# Substitutions in a minibinder against a Holliday junction resolvase

The target was a Holliday junction resolvase from Planctomycetota, possibly a single domain: MNAGGRGMICTNHYECALEAYLKDRGIPYLAVCEKRRARTGIPYDPPFKSPDFLLSPPENEAWIAEVKGRRFSSRNGYWKHWTTWDDLIGLRRWESLFGSRFKGLLVFAYEICGSCSPLPEEQLYTYRRRRYGFVAMELERYIPEIHLISIRWNTYAMPTGRFRQLAKPFEEFLFRRKNGGH

The starting design was a 65-residue minibinder: MSKIEKLNEIAQDLFFELVSLEIMEKKKKDDDDDDDDVEEIKKMKEKLISKIYFLLRLLNIIKKR

Co-folded model of the target and the binder:
């Protein structure tokens, strides 16, 4: 598969949209290619699940990013942000491995399906006829707030109001506020 | 292939080398194997992490030019 031709709209359009966004904004990144894992003979193992992206924005931290795609159609402000234990442990492991060089980041890619949106219109991103709001939170801020919400699915979340308070537009993790002129 | 794309491919290869070392280290720990082998794997991992970090930061410098 071509590096730029993932064309997998029907498989994971959220990751494709985020990659397009990163290209448009000139953010250096590595989109970890799971196809390459299959060809290397590396066995699949949930504790060794690859992150979706490594990000290296020029004026911010370097991030190990896991993308969670969610449809956003809520009239009542319900921002789905549940995350599985496997995803959390995997991201934490990668964070530990990379040490202080990289920090873990959860990126919630909301596909706007109705009239409500988690972000102002100017912060939405259009890709292949879909509109997205990208919202993110550092793993280190996410973990202390969550609790188990489903034993069957081993999923975790925090109260929705708390999530809305702590989550920030993804762009805040890519660009630093203006310097004082050093 | 552009210079940026070539650097990205190198970073991809290094990343999956790192994954292989993680798996190898886990196997040697589980098999109660030689501690020297595990320590050597850790040193190899640190070198790969540094290379990945450097390559991604190099992309920032190249883009500025």
């Amino acid at each position: 598969m071509n590096a730029g031709g993932r064309g997998m709209i029907c498989t994971n359009h959220y990751e494709c949209a985020l990659e397009a966004y990163l290209k448009d904004r000139g953010i250096p990144y590595l989109a970890v290619c799971e196809k390459r894992r299959a060809r290397t003979g590396i066995p699949y193992d949930p504790p060794f699940k690859s992150p979706d992206f490594l990000l290296s924005p020029p004026e911010n931290e370097a991030w190990i990013a896991e993308v969670k795609g969610r449809r956003f159609s809520s009239r009542n402000g319900y921002w789905k942000h549940w995350t599985t234990w496997d995803d959390l442990i995997g991201l934490r492991r990668w964070e530990s491995l990379f040490g202080s060089r990289f920090k873990g980041l959860l990126v919630f890619a909301y596909e706007i399906c109705g009239s409500c949106s988690p972000l102002p219109e100017e912060q939405l991103y259009t890709y292949r006829r879909r509109r997205y709001g990208f919202v993110a939170m550092e793993l280190e801020r996410y973990i202390p707030e969550i609790h188990l919400i489903s034993i069957r699915w081993n999923t975790y979340a925090m109260p929705t109001g708390r999530f809305r308070q702590l989550a920030k537009p993804f762009e805040e993790f890519l660009f630093r506020r203006k310097n004082g002129g050093h | 292939m552009s210079k940026i794309e070539k650097l990205n491919e190198i970073a991809q290869d290094l990343f999956f080398e790192l994954v292989s070392l993680e798996i190898m280290e886990k196997k040697k720990k589980d098999d109660d194997d030689d501690d020297d082998d595990v320590e050597e794997i850790k040193k190899m991992k640190e070198k790969l992490i540094s290379k990945i970090y450097f390559l991604l930061r190099l992309l920032n410098i190249i883009k500025k030019r």

The target site offered a hydrophobic surface running from Pro28, Tyr29, Leu30 and Val32 across to Trp94, Leu97, Phe98 and Phe102. It also presented backbone groups at Ala31 and Cys33, and positive charges at Arg36 and Arg37. Two binder helices lay against it.

All structures and effects on binding here came from computation rather than experiment. Each step was compared with the baseline, the best design up to then, and every substitution was in the binder.

## F15L, K26R and I49L

Phe15, on the first helix, touched target Val32, Ser50, Pro51 and Trp94. Lys26 met target Phe48, while Ile49, on the second helix, met target Leu97 and Phe98. The substitutions were predicted to be tolerated, and the baseline stayed. Both leucines preserved hydrophobic character, but the modelled placement was too uncertain to show their contacts.

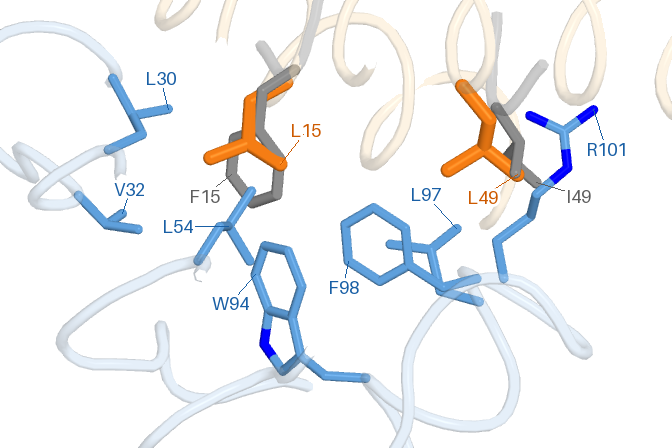
F15L and I49L near target Val32, Trp94 and Phe98, with old side chains gray, new ones orange and target residues blue. Dashes in these pictures mark polar contacts in a single prediction; the text goes by what most predictions agree on, which may be fewer bonds.

## Q12R, F16L and L18N

Gln12 hydrogen-bonded to the target backbone at Ala31 and Cys33. Phe16 lay against target Val32, Arg36 and their neighbours, and Leu18 against target Leu97 and Phe98. This set was predicted to weaken binding and was dropped. No reliable arrangement emerged, though lost hydrogen bonds and poorer hydrophobic packing were plausible causes.

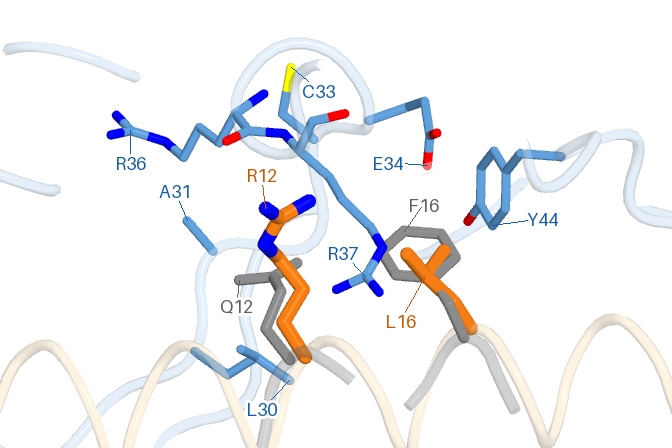
Q12R and F16L near target Ala31, Cys33 and Arg36.

## A11R, F15M, E22L and Y53S

Alongside Phe15, this step changed Ala11, which touched target Leu30; Glu22, on target Phe48; and Tyr53, on target Arg101 and Phe102. The variant was predicted to bind more weakly and was discarded. Its contacts were uncertain, but removing two aromatic rings may have cost packing.

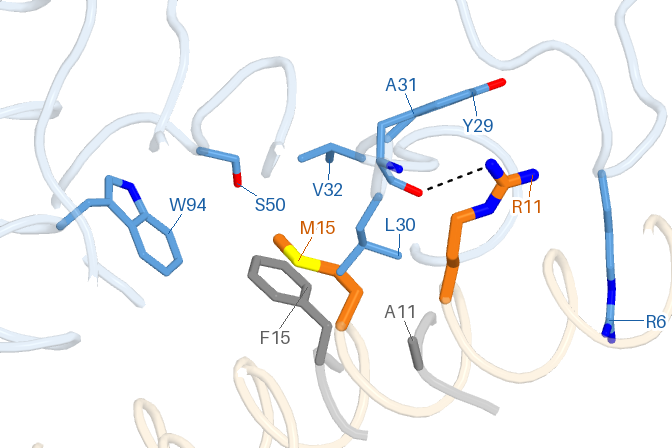
F15M and A11R beside target Leu30, Val32 and Trp94.

## D13E, L56K and R57I

Asp13 formed a salt bridge with target Arg36, Leu56 nestled among target Tyr29, Leu54, Ser56 and Phe102, and Arg57 bonded to the backbone of target Pro57. Replacing them was predicted to be damaging, so the baseline held. The binder could not be placed confidently; putting lysine in hydrophobic surroundings was one possible cost.

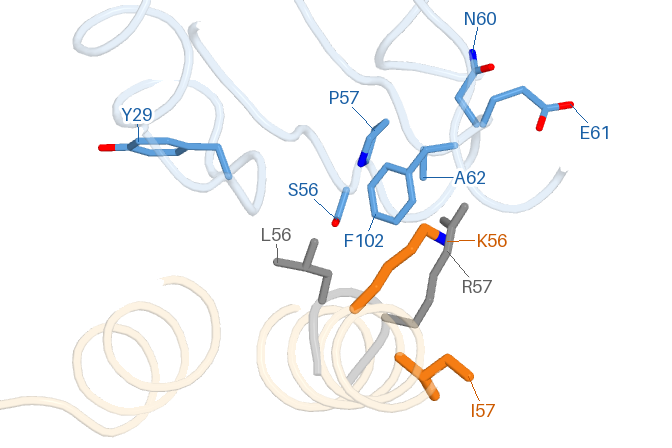
L56K and R57I near target Tyr29, Pro57 and Phe102.

## A11E, L18E and L56I

Ala11, Leu18 and Leu56 all covered hydrophobic target residues, including Leu30, Phe98 and Phe102 respectively. Weaker binding was predicted, and nothing was kept. The geometry was unreliable, but burying two carboxylates could have been expensive.

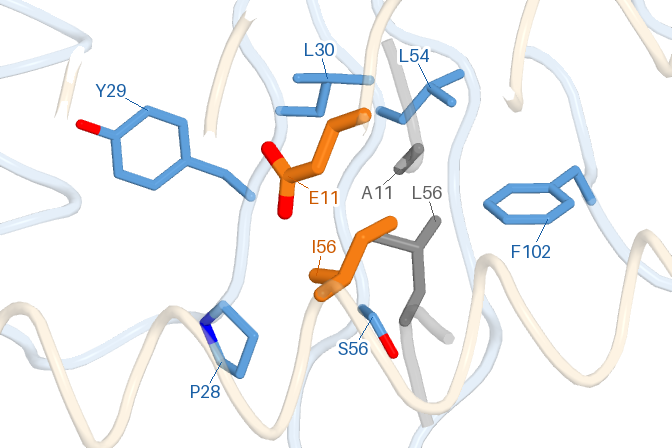
L56I and A11E beside target Leu30, Leu54 and Phe102.

## N8L and K45G

Asn8 bonded to the backbone of target Tyr29, and Lys45 rested on target Leu97. The pair was predicted to be tolerated, without displacing the baseline. Leu8 only grazed the target and Gly45 made no lasting contact, suggesting that neither original interaction was essential.

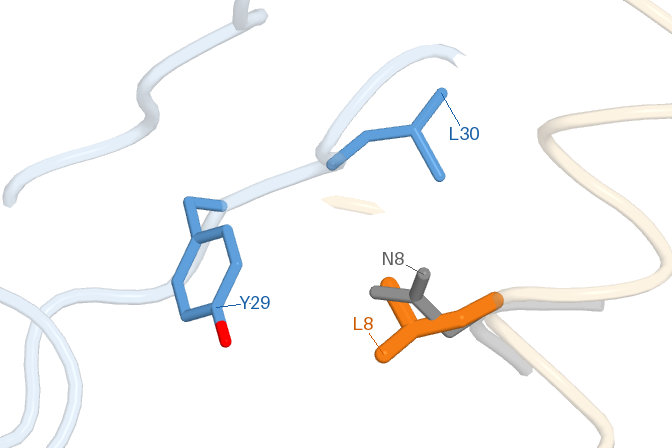
N8L beside target Tyr29 and Leu30.

## Q12V and L56G

Gln12 held the target backbone, while Leu56 sat by target Tyr29 and Phe102. These substitutions were predicted to weaken binding and were set aside. There was no dependable structure, but valine's side chain cannot hydrogen-bond, and glycine probably left a gap.

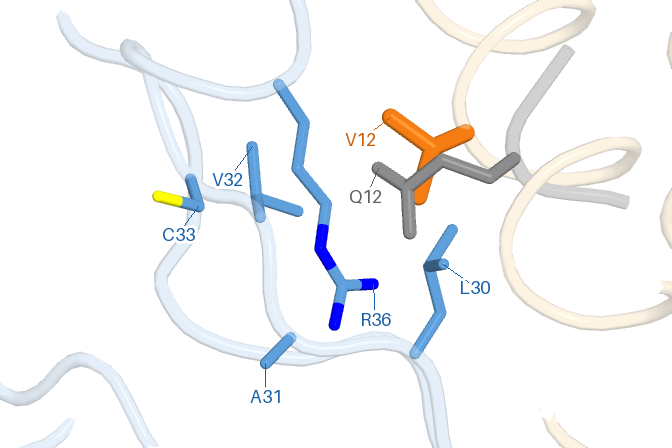
Q12V near target Ala31, Cys33 and Arg36.

## N8Q, F16Y, Y53L and N60Y

Asn8, Phe16 and Tyr53 had partners including target Tyr29, Arg36 and Phe102 respectively, and binder Asn60 touched target Pro28 and Pro58. Predicted binding was about unchanged, and the baseline remained. Tyr16 gained hydrogen bonds to target Cys33 and Ser50, while binder positions 8 and 57 lost theirs, so gains and losses may have cancelled.

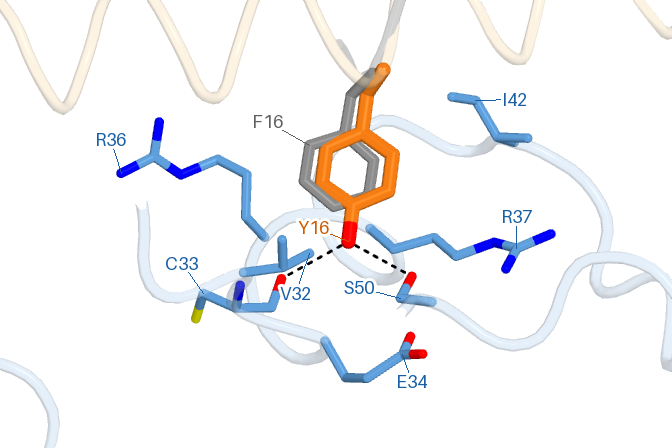
F16Y among target Cys33, Arg36 and Ser50.

## F16W and K26R

Phe16 contacted target Val32, Cys33, Arg36, Arg37 and Ile42, and Lys26 leaned on target Phe48. The pair was predicted to strengthen binding greatly and became the baseline.

Trp16 gave up target Ile42 but reached Glu34, Thr40 and Ser50, and bonded to the Cys33 backbone. Arg26 sat near the like charge of target Arg93, making tryptophan the likelier contributor, although it was never tested alone. Since tyrosine had also bonded to that backbone, the broader indole ring may have mattered more than the bond.

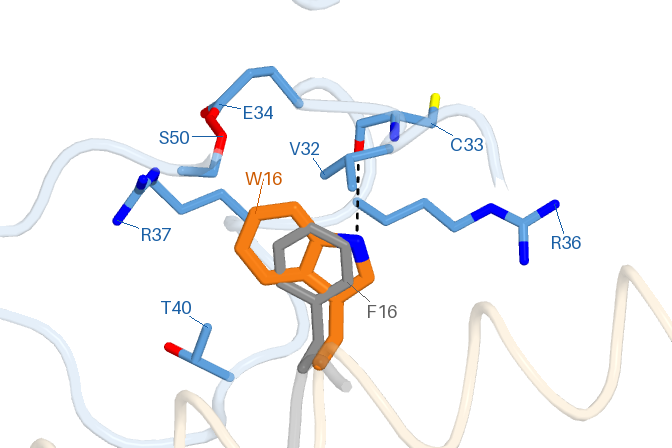
F16W among target Cys33, Glu34, Arg36 and Thr40.

## Q12W, M24L and N60L

Gln12 still bonded to target Ala31 and Cys33, Met24 had no regular partner, and binder Asn60 now bonded to the backbone of target Ser56. The combination was predicted to be damaging and was rejected. Trp12 bonded to target Val32 instead, and Leu60 kept only packing. The binder's Asp13 salt bridge and Trp16 hydrogen bond also vanished, perhaps because the bulky ring disturbed its neighbours.

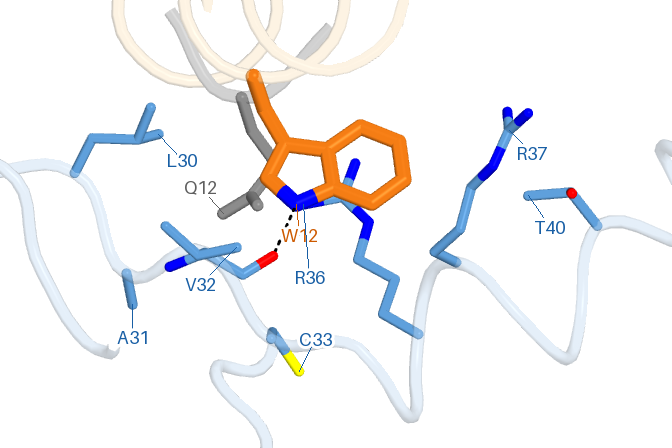
Q12W near target Ala31, Val32, Cys33 and Arg36.

## K3E, E22D, I49V and L59M

Lys3 made no sustained contact, while Glu22, Ile49 and Leu59 touched target Leu97, Phe98 and Pro28 respectively. The set was predicted to be advantageous, and all four were carried forward. Val49 added target Arg101 and Phe102 to its contacts, Asp22 stayed on target Leu97, Met59 made only glancing contact and Glu3 remained free. Valine may have let the helix settle better, but no single cause was isolated.

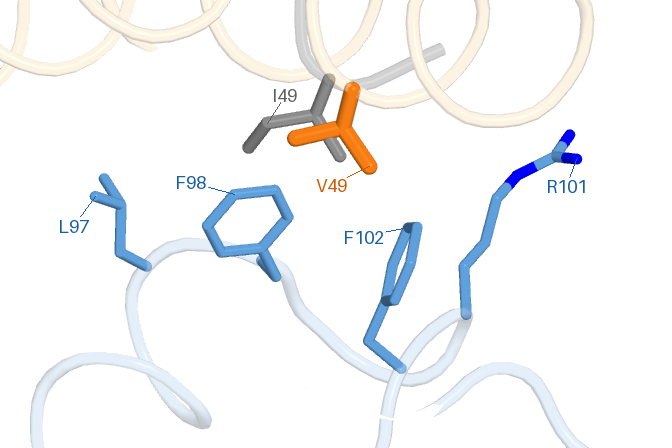
I49V beside target Phe98, Arg101 and Phe102.

## A11I, I23V and N60Y

Ala11 touched target Leu30, Ile23 brushed the target loop around Ile42, and binder Asn60 met target Pro28 and Pro58. The variant was predicted to bind more tightly and took over as baseline. Val23 settled on target Ile42, while Ile11 and Tyr60 kept the same partners, perhaps covering them more fully. N60Y had earlier appeared in a neutral set, so its share was unclear.

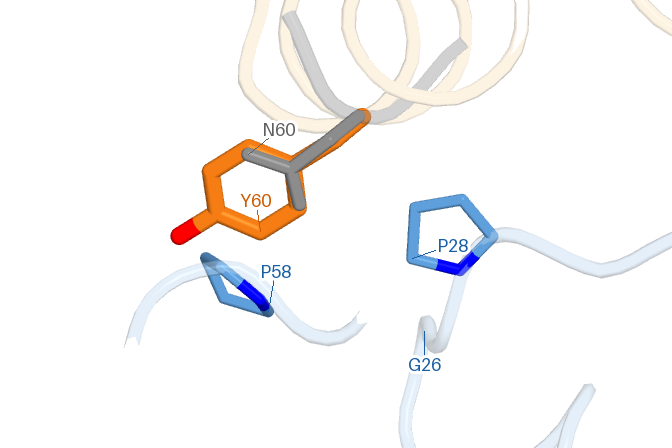
N60Y near target Gly26, Pro28 and Pro58.

## E9K, R57L and Y60F

Glu9 formed salt bridges with target Arg6 and Arg36, and both Arg57 and Tyr60 touched target Pro58. The substitutions were predicted to weaken binding and were not retained. Phe60 preserved the ring's packing, but Lys9 disengaged and Leu57 hardly reached the target. Charge reversal was a likely contributor.

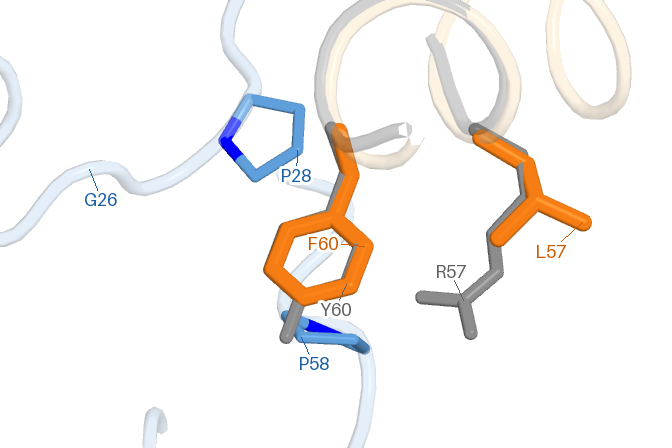
Y60F and R57L beside target Pro28 and Pro58.

## E9K, D13E and D22T

Glu9 and Asp13 both paired with target Arg36, and Asp22, in this baseline, with target Arg93. This step was predicted to be severely damaging, leaving the baseline in place. None of the new residues formed a salt bridge, although Thr22 touched target Phe48 and Leu97. Even Glu13, still negative, only skimmed target Arg36, hinting that length mattered as well as charge.

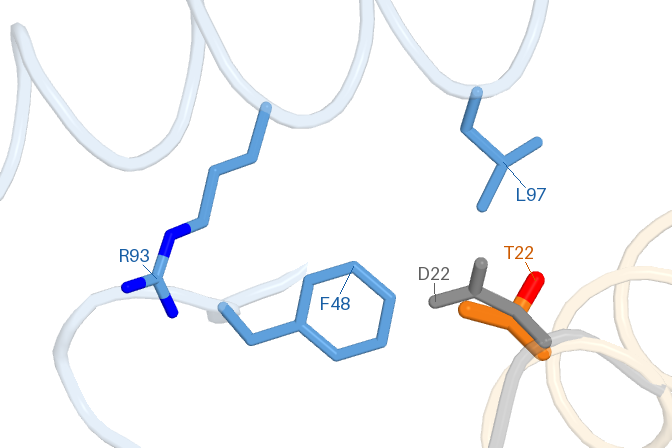
D22T near target Phe48, Arg93 and Leu97.

## E9R and F15M

Glu9 faced its two target arginines, and Phe15 sat among target Leu30, Val32, Pro51, Trp94 and Phe98. Much weaker binding was predicted, and the pair was dropped. Met15 retained hydrophobic contacts, but Arg9 brought positive charge beside target Arg36, and binder Asn8 and Gln12 each lost a hydrogen bond. Repulsion and the missing ring could both have contributed.

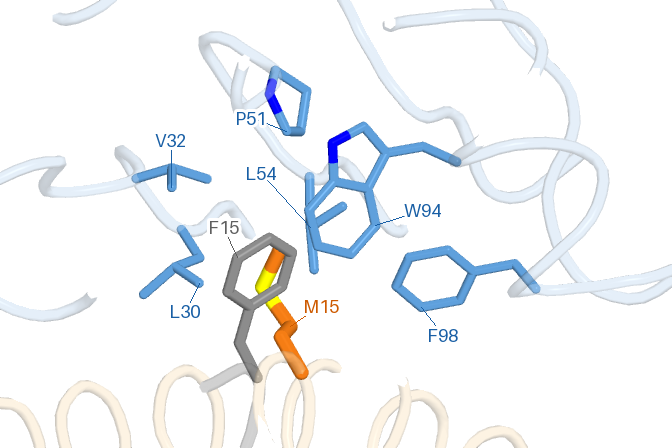
F15M among target Val32, Pro51, Trp94 and Phe98.

## Q12N, W16P and S50G

Gln12 and Trp16 both bonded to the target backbone, and binder Ser50 to target Arg101. The variant was predicted to bind far more weakly and was discarded. The shorter Asn12 kept the bond to target Cys33 but not Ala31, Pro16 touched only target Thr40, and Gly50 lost its bond. Proline probably distorted the helix as well as removing a large packing surface.

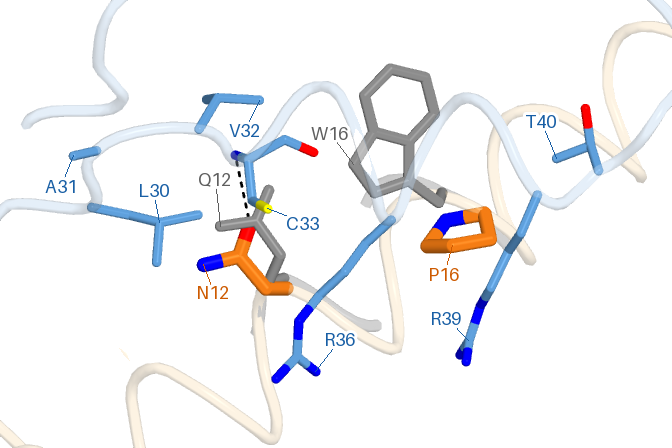
Q12N and W16P near target Ala31, Cys33 and Thr40.

## I11T, F15S and M59V

Ile11 covered target Leu30, Phe15 occupied the patch around target Trp94, and Met59 lightly touched target Pro28 and Tyr29. Shrinking all three was predicted to weaken binding sharply, so the baseline stood. Thr11 and Ser15 made only faint contacts, and Val59 none that lasted. Small polar groups probably left the hydrophobic surface poorly covered.

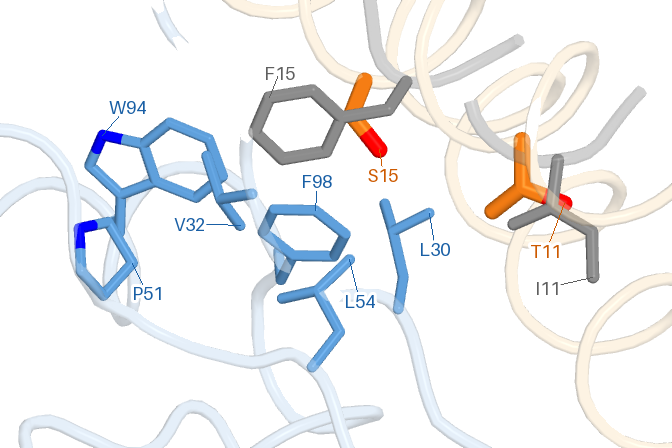
F15S and I11T beside target Leu30, Trp94 and Phe98.

## I4V, L56F and K63I

Ile4 had no stable partner, Leu56 touched target Tyr29, Ser56 and Phe102, and Lys63 met target Gly26. The set was predicted to strengthen binding and was kept. Val4 and Ile63 gained no partners, whereas Phe56 additionally reached target Pro28, Leu30 and Leu54, and Met59 settled on target Pro28. Fuller packing by the ring was a plausible explanation, though the three changes were not separated.

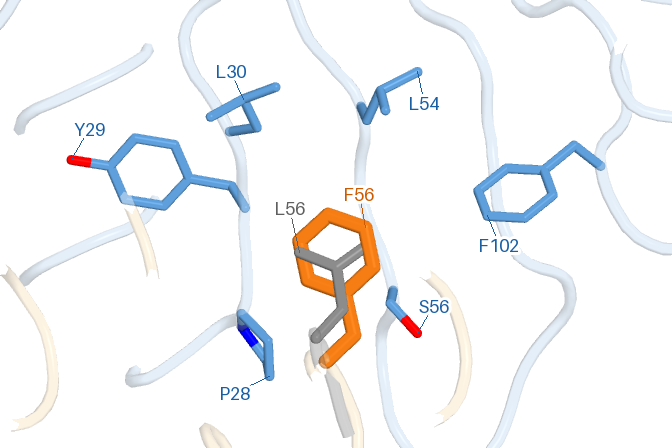
L56F among target Pro28, Tyr29, Leu30, Leu54 and Phe102.

## The final design and what the predictions favored

That last variant was the best overall, predicted to bind far more tightly than the start. It carried K3E, I4V, A11I, F16W, E22D, I23V, K26R, I49V, L56F, L59M, N60Y and K63I.

Its sequence was: MSEVEKLNEIIQDLFWELVSLDVMERKKKDDDDDDDDVEEIKKMKEKLVSKIYFLFRLMYIIIKR

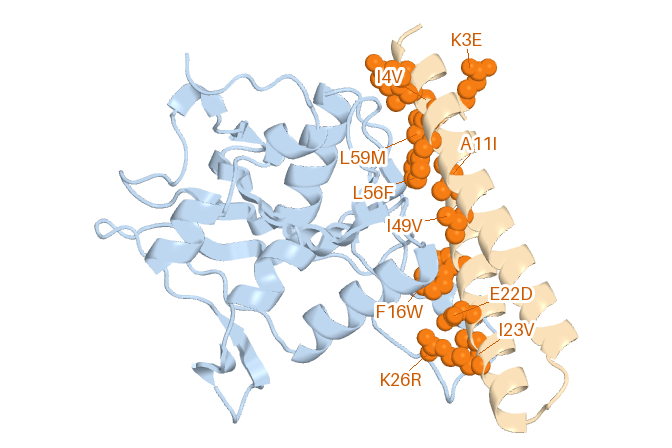
The final complex, with the target pale blue, the binder pale orange and side chains that differ from the start as orange spheres.

Because substitutions came in groups, preferences at single positions remained inferences. On the binder's first helix, the predictions favored tryptophan at 16 and glutamine at 12, combining packing with hydrogen bonds to the target backbone. They favored hydrophobic residues at 11, 15 and 18, and acids at 9 and 13 facing target Arg36, with another perhaps useful at 22.

On the second helix, they favored a compact valine at 49, phenylalanine at 56, and tyrosine at 60 against target Pro28 and Pro58. They disfavored designs with positive charge at 9, a replacement for Gln12, proline at 16, or charged or small polar residues over the target's hydrophobic surface.